# Minibinder mutations against a YkgJ family cysteine cluster protein

The target was a YkgJ family cysteine cluster protein from a Spirochaetota bacterium.

Target sequence: MIYHNGLNFECQKCGNCCSGIPGYVYLTIDEIKNIARYLGIKPDDFIKKYTLKVIINGEPRLSLIETQNFDCIFYSKNKGCEIYPVRPYQCRSFPFWPANLENHEAWIKVSRLCPGVNRGRYYSAEEIREILLKQPDYNMNYFR

Starting binder sequence: PESPEEVVKRLNRILREVVVVFDEKEHRRLLDELRELIKLAEKRPDVRKAVAKFLGIDVDDEDGNAEELFDRLYRIVEKLEVFRPRPR

Predicted structure:
């Protein structure tokens, strides 16, 4: 595994992962509640205004919506991510995703797109393993 | 040959599918299809104009607009390779 000696990362708030690409940002109920509290709105109002339902492998999930330009709804060039302190785990755990850590070539591709890769804070192999293991269960059946 | 309208429909389909396909083989196939579409836009000005319009890029016959289009298309491909978390 490429992270056996640890890796360095520190977000530079460049916006590349938040913009210009279609994609889903999955949410747990706890994340929805936390973000809603941060925004000063009710969780039900957050769900109505900022999420859509997606079926993944036959199971429903909630995801943030995006603009017509494929930007995250909470991202703008002027402000960056409006919910950065409470951003979802998917965003918070980047770049430490299984596909990015598969081999050295994958990590190099991430470093070309994310200027924070190989900079700043050191993450030990054990810390990275914990980040990989803590990926939430996004199944909406727990939200009923 | 495929009309510019048909190419834009195919582009839209690829973009909608690629974000929900977590199988690595199928994801790579969709990205390869996207790359071939980009090559088609490089060869055919009518396709280039239609794709640019779909992406909201003004291509009123300026070479600079074509450069912006292809920068954005290749950037989308790069980002799709990196910003795809595995499902749980």
């Amino acid at each position: 595994m490429i992270y056996h000696n640890g890796l360095n990362f520190e977000c530079q708030k460049c916006g590349n992962c938040c913009s210009g690409i279609p994609g889903y940002v999955y949410l747990t109920i706890d994340e929805i509640k936390n973000i809603a509290r941060y925004l000063g709105i009710k969780p039900d109002d957050f769900i109505k205004k900022y999420t859509l339902k997606v079926i993944i492998n036959g199971e429903p999930r909630l995801s943030l919506i995006e603009t017509q330009n494929f930007d995250c709804i909470f991202y703008s060039k002027n402000k960056g991510c409006e919910i950065y302190p409470v951003r979802p785990y998917q965003c918070r755990s980047f770049p430490f995703w299984p596909a990015n850590l598969e081999n050295h070539e994958a990590w190099i591709k991430v470093s070309r797109l994310c200027p924070g890769v190989n900079r700043g804070r050191y993450y030990s192999a054990e810390e990275i393993r914990e980040i990989l293991l803590k990926q939430p269960d996004y199944n909406m059946n727990y939200f009923r | 040959p495929e009309s510019p309208e048909e190419v834009v429909k195919r582009l839209n389909r690829i973009l909608r599918e690629v974000v929900v396909v977590f199988d690595e083989k199928e994801h790579r196939r969709l990205l390869d299809e996207l790359r071939e579409l980009i090559k088609l836009a490089e060869k055919r000005p009518d396709v280039r104009k239609a794709v640019a319009k779909f992406l909201g890029i003004d291509v009123d016959d300026e070479d600079g607009n074509a450069e912006e289009l292809f920068d954005r298309l290749y950037r989308i491909v790069e980002k799709l390779e990196v910003f795809r978390p595995r499902p749980r």

All structures and binding effects described here were computed, not measured.

## The binder's C-terminal tail

Trial 1 made P87A in the binder's tail, where Pro87 only grazed the target's Arg61 and Gln135. Computed binding stayed about level, and the starting design was kept. Ala87 settled against target Tyr26 and Tyr138, but a lone methyl group probably covered too little of those rings to matter.

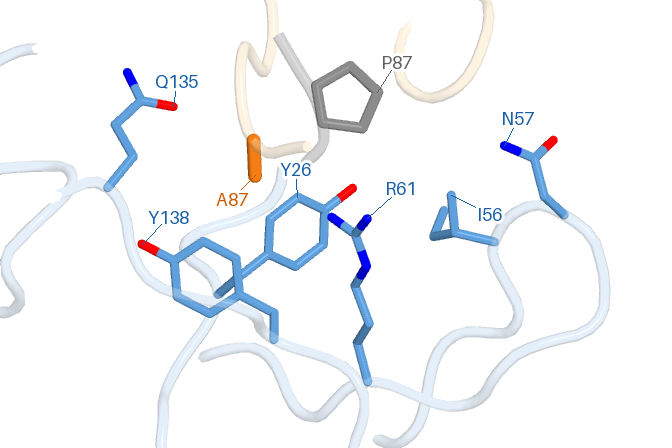
P87A near target Tyr26, Arg61, Gln135 and Tyr138, with the old side chain in gray, the new one in orange and target residues in blue. In every panel, a dashed line is a polar contact in that particular model; the description keeps to bonds found in a majority of the models.

Trial 2 combined R84P/P85S. Binder Arg84 had brushed target Trp97 and Ala99, while Pro85 rested on that tryptophan. The pair was computed to be unfavorable and was dropped. Pro84 found no lasting partner, Ser85 only skimmed target Trp97 and Ala99, and binder Pro87 moved onto Trp97. Upstream, binder Arg75, Val82 and Phe83 all lost contacts, suggesting that shifting the rigid proline disturbed the neighboring backbone.

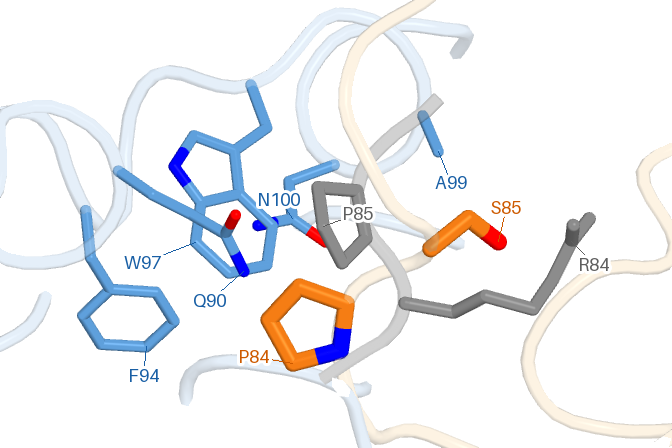
R84P/P85S with target Trp97, Ala99 and Asn100.

## Helices 3 and 4 beside target Phe70

Trial 3 introduced L55V/R72F. Leu55, in the binder's helix 3, had no stable target contact, and Arg72, in helix 4, barely reached target Asn69 and Phe70. Computed binding went up, making this the best design so far.

Phe72 packed against both of those target residues, Val55 lightly touched target Gln68 through Phe70, and binder Ile76 gained contact with target Pro22. An aromatic ring plausibly suited Phe70 better than a flexible, charged arginine, although neither mutation was tested alone.

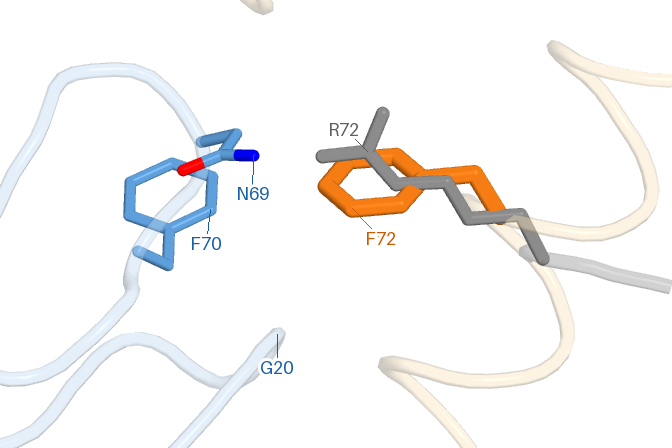
R72F beside target Gly20, Asn69 and Phe70.

## The tip of the tail

Trial 4 reversed a charge with R88E, at a terminal arginine that lay close to the target's likewise positive Arg61. The mutation was computed to be neutral and was not kept. Glu88 formed a salt bridge with Arg61 and leaned on target Gln135. At a chain end, the cost of shedding water and losing mobility may have canceled the attraction.

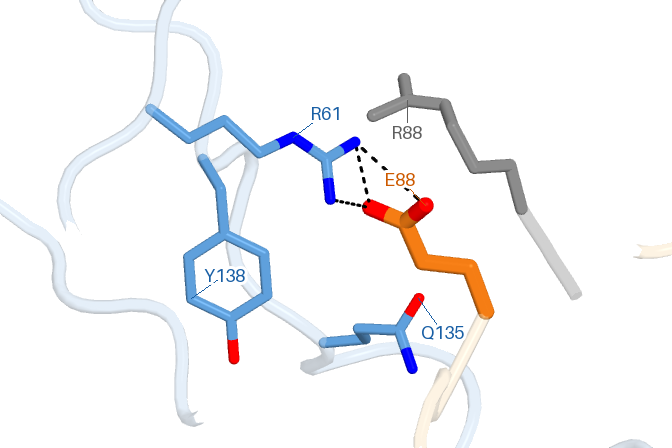
R88E near target Arg61, Gln135 and Tyr138, with the old binder laid onto the new pose.

## Helix 1 at target Pro22 and Phe70

Trial 5 tested L15M in the binder's helix 1, where Leu15 lay against target Pro22 and Phe70. It was predicted to diminish binding, so leucine stayed. Met15 held on to Pro22 but lost Phe70, perhaps because an unbranched, flexible chain filled the space less well. New hydrogen bonds from binder Arg86 and Arg88 to target Gln135 did not make up the difference.

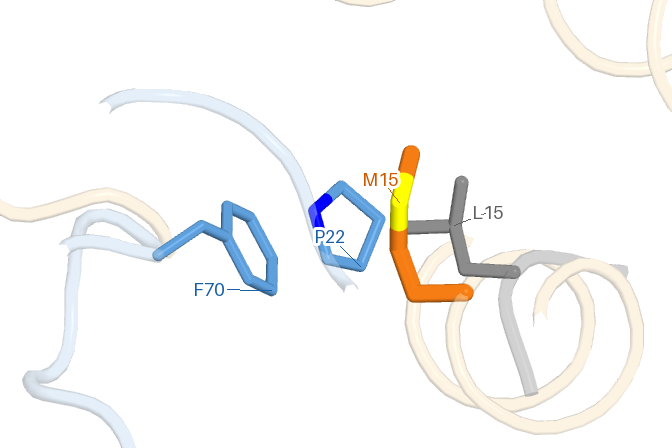
L15M with target Pro22 and Phe70.

Trial 6 shortened the same leucine, still touching target Pro22 and Phe70, with L15A. Computed binding went down sharply, and the mutation was discarded. Ala15 contacted both residues too, so the list of partners did not explain the drop. Most likely, the small side chain buried much less nonpolar surface.

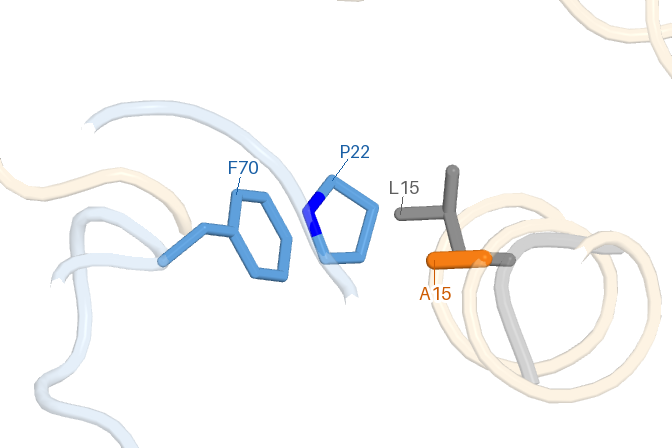
L15A beside target Pro22 and Phe70.

## The tail near target Ala99

Trial 7 made P85S alone. In the best design so far, binder Pro85 had no persistent contact with the target. The mutant was superior by the score and was carried forward.

Ser85 packed against target Ala99, possibly because removing the proline ring let the tail adjust. The gain came even though binder Ile76 left target Pro22 and binder Glu24 approached the target's negative Glu102. This pointed to R84P as the likelier problem in trial 2, though the background had since changed.

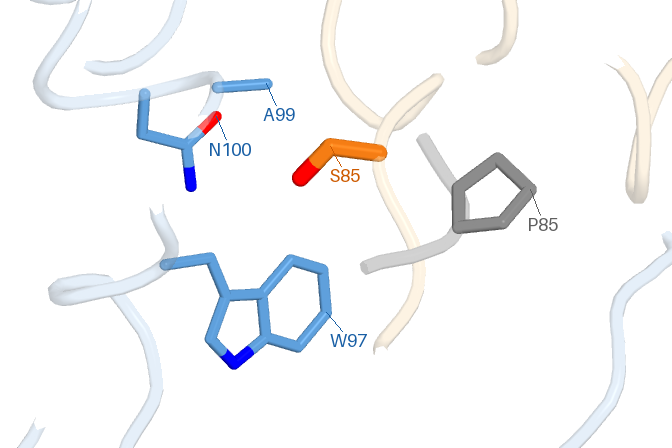
P85S near target Trp97, Ala99 and Asn100.

## The helical face and the positions behind it

Trial 8 added a methyl group with V51I, at a helix 3 valine that did not engage the target. Predicted binding was essentially unchanged, and valine was retained. Ile51 made no steady contact either. Binder Glu24 was no longer close to target Glu102, with no evident benefit.

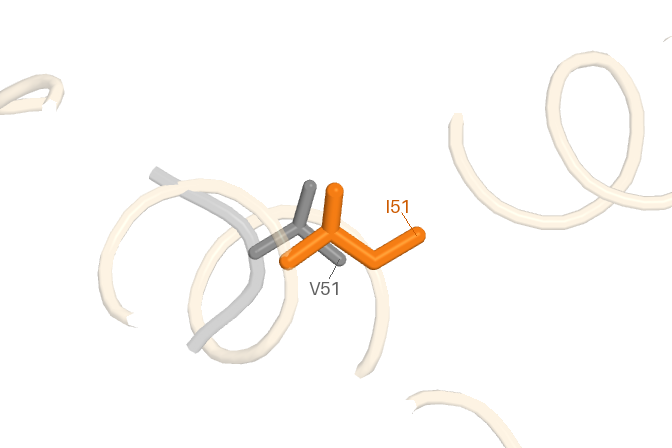
V51I, with no target residue near enough to be drawn.

Trial 9 applied R16F/V19L/F72G/P87I. Binder Arg16 had formed a salt bridge with target Glu66, and Val19 had covered target Pro22, Gly23 and Tyr24. Binder Phe72 lay on target Asn69 and Phe70, and Pro87 on target Gln90 and Gln135.

The set was computed to be strongly unfavorable and was rejected. No reliable bound arrangement emerged, so there were no new contacts to interpret. Removing a salt bridge and an aromatic contact while placing glycine in a helix could all have contributed.

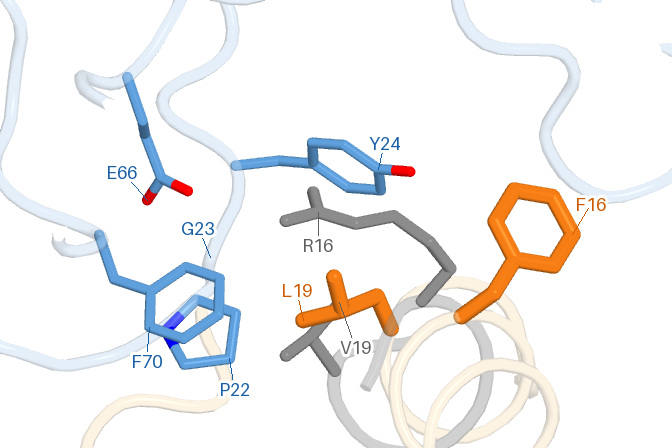
V19L and R16F with target Pro22, Gly23, Tyr24 and Glu66.

Trial 10 placed a ring at binder position 15 with L15F, replacing the leucine that met target Pro22 and Phe70. This design was inferior by the score and was set aside. Phe15 kept both partners, and binder Ile76 regained target Pro22, so the contacts offered no clear explanation. Together with the methionine and alanine results, it suggested that the site preferred leucine's particular size and shape.

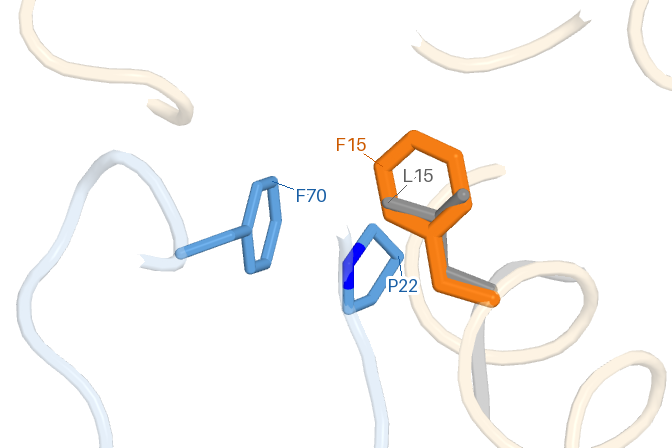
L15F next to target Pro22 and Phe70.

## The base of the tail

Trial 11 added a hydroxyl with F83Y. Binder Phe83 had nestled among target Asn16, Cys17, Ile21, Phe94 and Leu113. Computed binding went down, and phenylalanine remained. Tyr83 lost Asn16 but kept the rest. In this largely nonpolar pocket, the hydroxyl probably gave up water without finding a hydrogen bond, or simply crowded the ring.

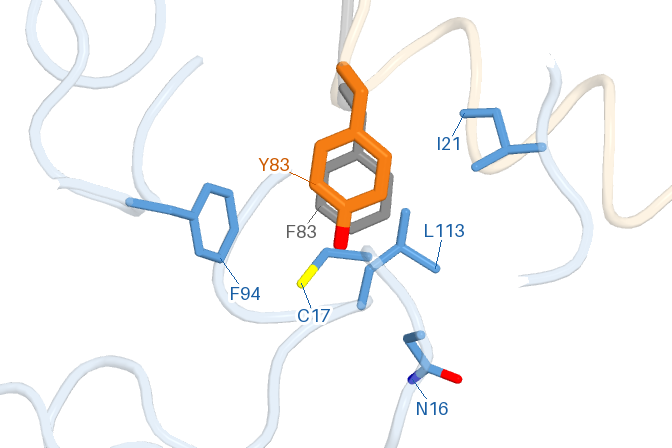
F83Y among target Asn16, Cys17, Ile21, Phe94 and Leu113.

## Around target Gln68, Phe70 and Trp97

Trial 12 made L15R/E24Y/G56R/I76A. Binder Leu15 had touched target Pro22 and Phe70, Glu24 sat near target Glu102, Gly56 grazed target Gln68, and Ile76 rested on target Phe70. The combination was predicted to diminish binding greatly and was not adopted.

The binder could no longer be placed with confidence. Putting a charge at position 15 while trimming Ile76 may have spoiled the nonpolar patch around target Phe70, but the individual effects could not be separated.

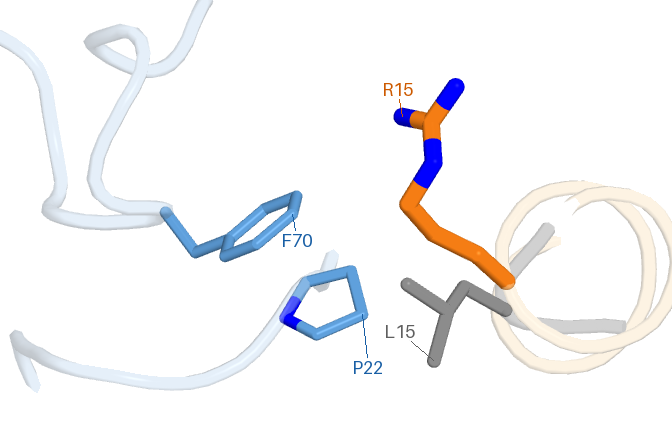
L15R with target Pro22 and Phe70.

Trial 13 brought in F54Y/D60E/D71A/R86P. Binder Phe54 had a backbone hydrogen bond to target Gln68, while Asp60 and Asp71 had no regular target partners. Binder Arg86 made only glancing contacts, spread over target Ile21 through Tyr24, Tyr26, Gln90 and Trp97. The set was computed to be favorable and became the best design so far.

Pro86 sat against target Gln90 and Trp97, Tyr54 preserved the backbone bond, and Glu60 and Ala71 stayed out of steady contact. Binder Arg16 lost its salt bridge to target Glu66. Proline may have steadied the tail against the tryptophan, and alanine generally suits a helix better than aspartate, but no single mutation could be credited.

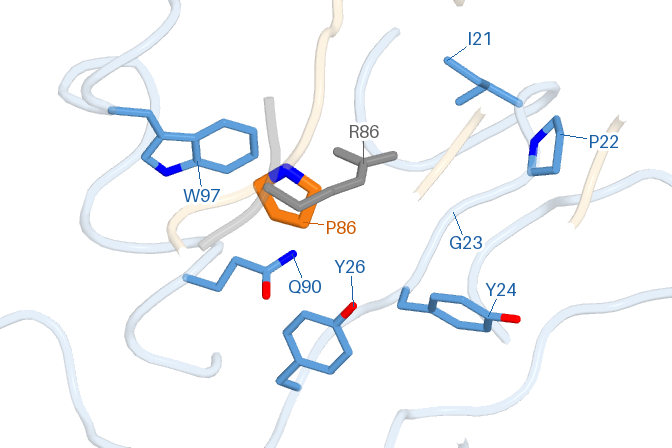
R86P near target Tyr24, Tyr26, Gln90 and Trp97.

## The tail at target Tyr26 and Gln135, and the supporting helices

Trial 14 tried P87I by itself, where binder Pro87 now lay against target Trp97 and Gln135. It was predicted to boost binding and was carried forward.

Ile87 packed against target Tyr26, Gln135 and Tyr138. Alanine had reached the same tyrosines without benefit in trial 1, so the larger branched side chain probably covered them more fully. Elsewhere, binder Arg16 recovered its bridge to target Glu66, Phe22 met target Pro98 and Ala99, and Glu78 left target Leu113. The same mutation had been part of trial 9, showing how a poor combination can conceal a useful change.

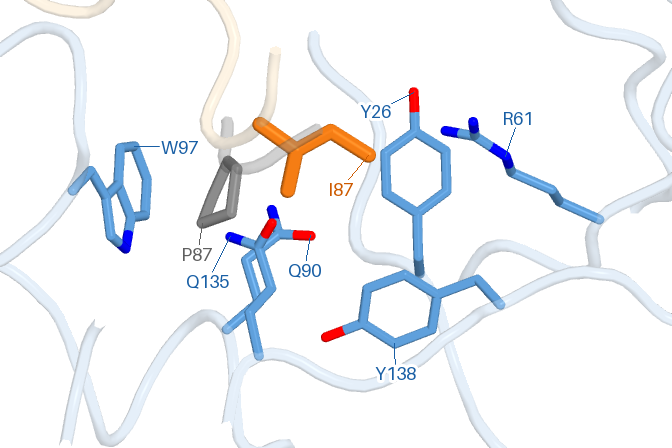
P87I beside target Tyr26, Trp97, Gln135 and Tyr138.

Trial 15 made Y74R in helix 4, at a binder tyrosine without a lasting target contact. Computed binding hardly moved, and tyrosine was kept. Arg74 also failed to engage the target, which likely explained the indifference. A salt bridge between binder Arg84 and target Glu102 disappeared at little apparent cost.

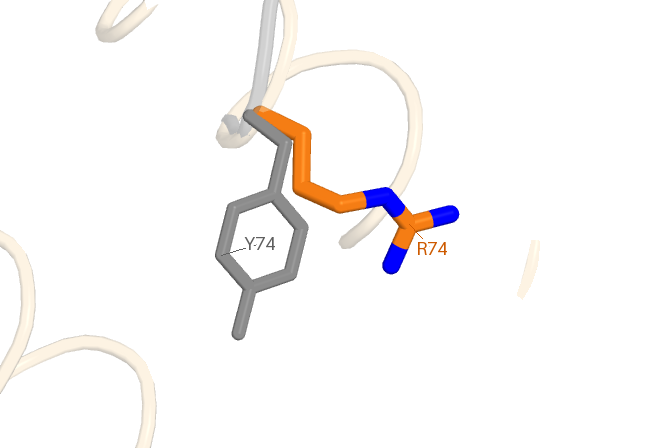
Y74R, with no target residue close enough to be shown.

Trial 16 combined H27F/A52G/V55L/I87P. Binder His27 and Ala52, in helices 2 and 3, had no stable target contacts. Val55 touched target Phe70, and Ile87 lay on target Tyr26, Gln135 and Tyr138. The result was far inferior by the score and was discarded.

Pro87 lost both tyrosines, instead touching target Pro98 and making a backbone hydrogen bond to Gln135. Leu55 kept target Phe70, while Phe27 and Gly52 gained no partners. The binder's Arg16 and Phe22 contacts from trial 14 vanished, and its Arg28 approached the target's positive Lys109. Reversing P87I probably accounted for part of the loss, and glycine may have weakened helix 3.

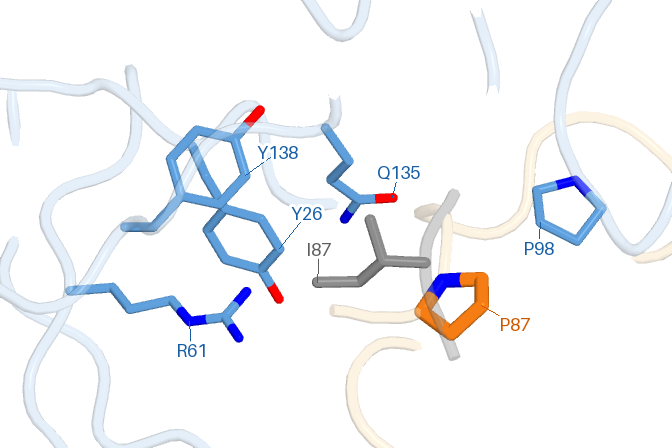
I87P with target Tyr26, Pro98, Gln135 and Tyr138.

Trial 17 tested P86I. Binder Pro86 had rested on target Gln90 and Trp97, with a backbone hydrogen bond to target Gln135. Computed binding went down, so proline stayed. Ile86 touched all three residues but lacked the hydrogen bond, and binder Arg88 lost contact with target Pro98. Proline's value here seemed to lie in shaping the backbone as well as in packing.

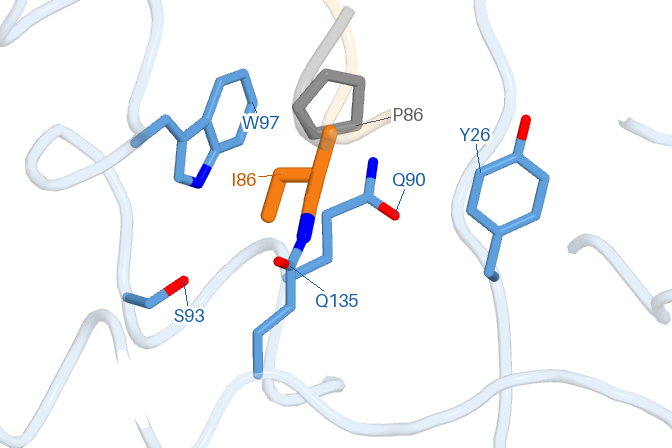
P86I near target Gln90, Trp97 and Gln135.

## The whole interface

The best design overall came from trial 14 and carried F54Y/L55V/D60E/D71A/R72F/P85S/R86P/P87I. It was far superior to the start by the score, and its interface was predicted with confidence.

Final binder sequence: PESPEEVVKRLNRILREVVVVFDEKEHRRLLDELRELIKLAEKRPDVRKAVAKYVGIDVEDEDGNAEELFAFLYRIVEKLEVFRSPIR

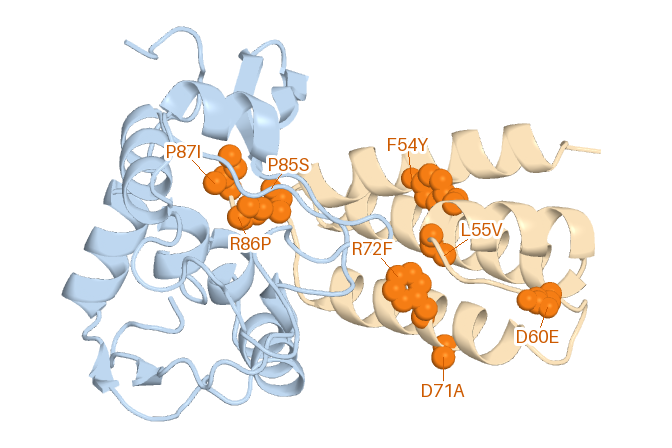
The final complex, with the target in pale blue, the binder in pale orange and side chains that differ from the start as orange spheres.

The predictions favored well-fitted nonpolar side chains in three areas. Around target Pro22 and Phe70, they preferred leucine at binder position 15 over methionine, alanine or phenylalanine, and the binder pair Val55 and Phe72 over leucine and arginine. Binder Val19 and Ile76 completed that patch, although neither was varied alone. In the pocket lined by target Cys17, Ile21, Phe94 and Leu113, they favored binder Phe83 without an added hydroxyl. Along the binder's tail, they favored serine over proline at 85, a rigid proline at 86 against target Trp97, and a branched isoleucine at 87 against target Tyr26 and Tyr138.

A new terminal salt bridge and single mutations away from the interface made little predicted difference. The changes to avoid were reshaping binder Leu15, making Phe83 more polar and replacing Pro86 with isoleucine. Less certainly, since they appeared only in combinations, the predictions also disfavored proline at 84, glycine within the helices, and stripping the binder's nonpolar side chains from around target Phe70.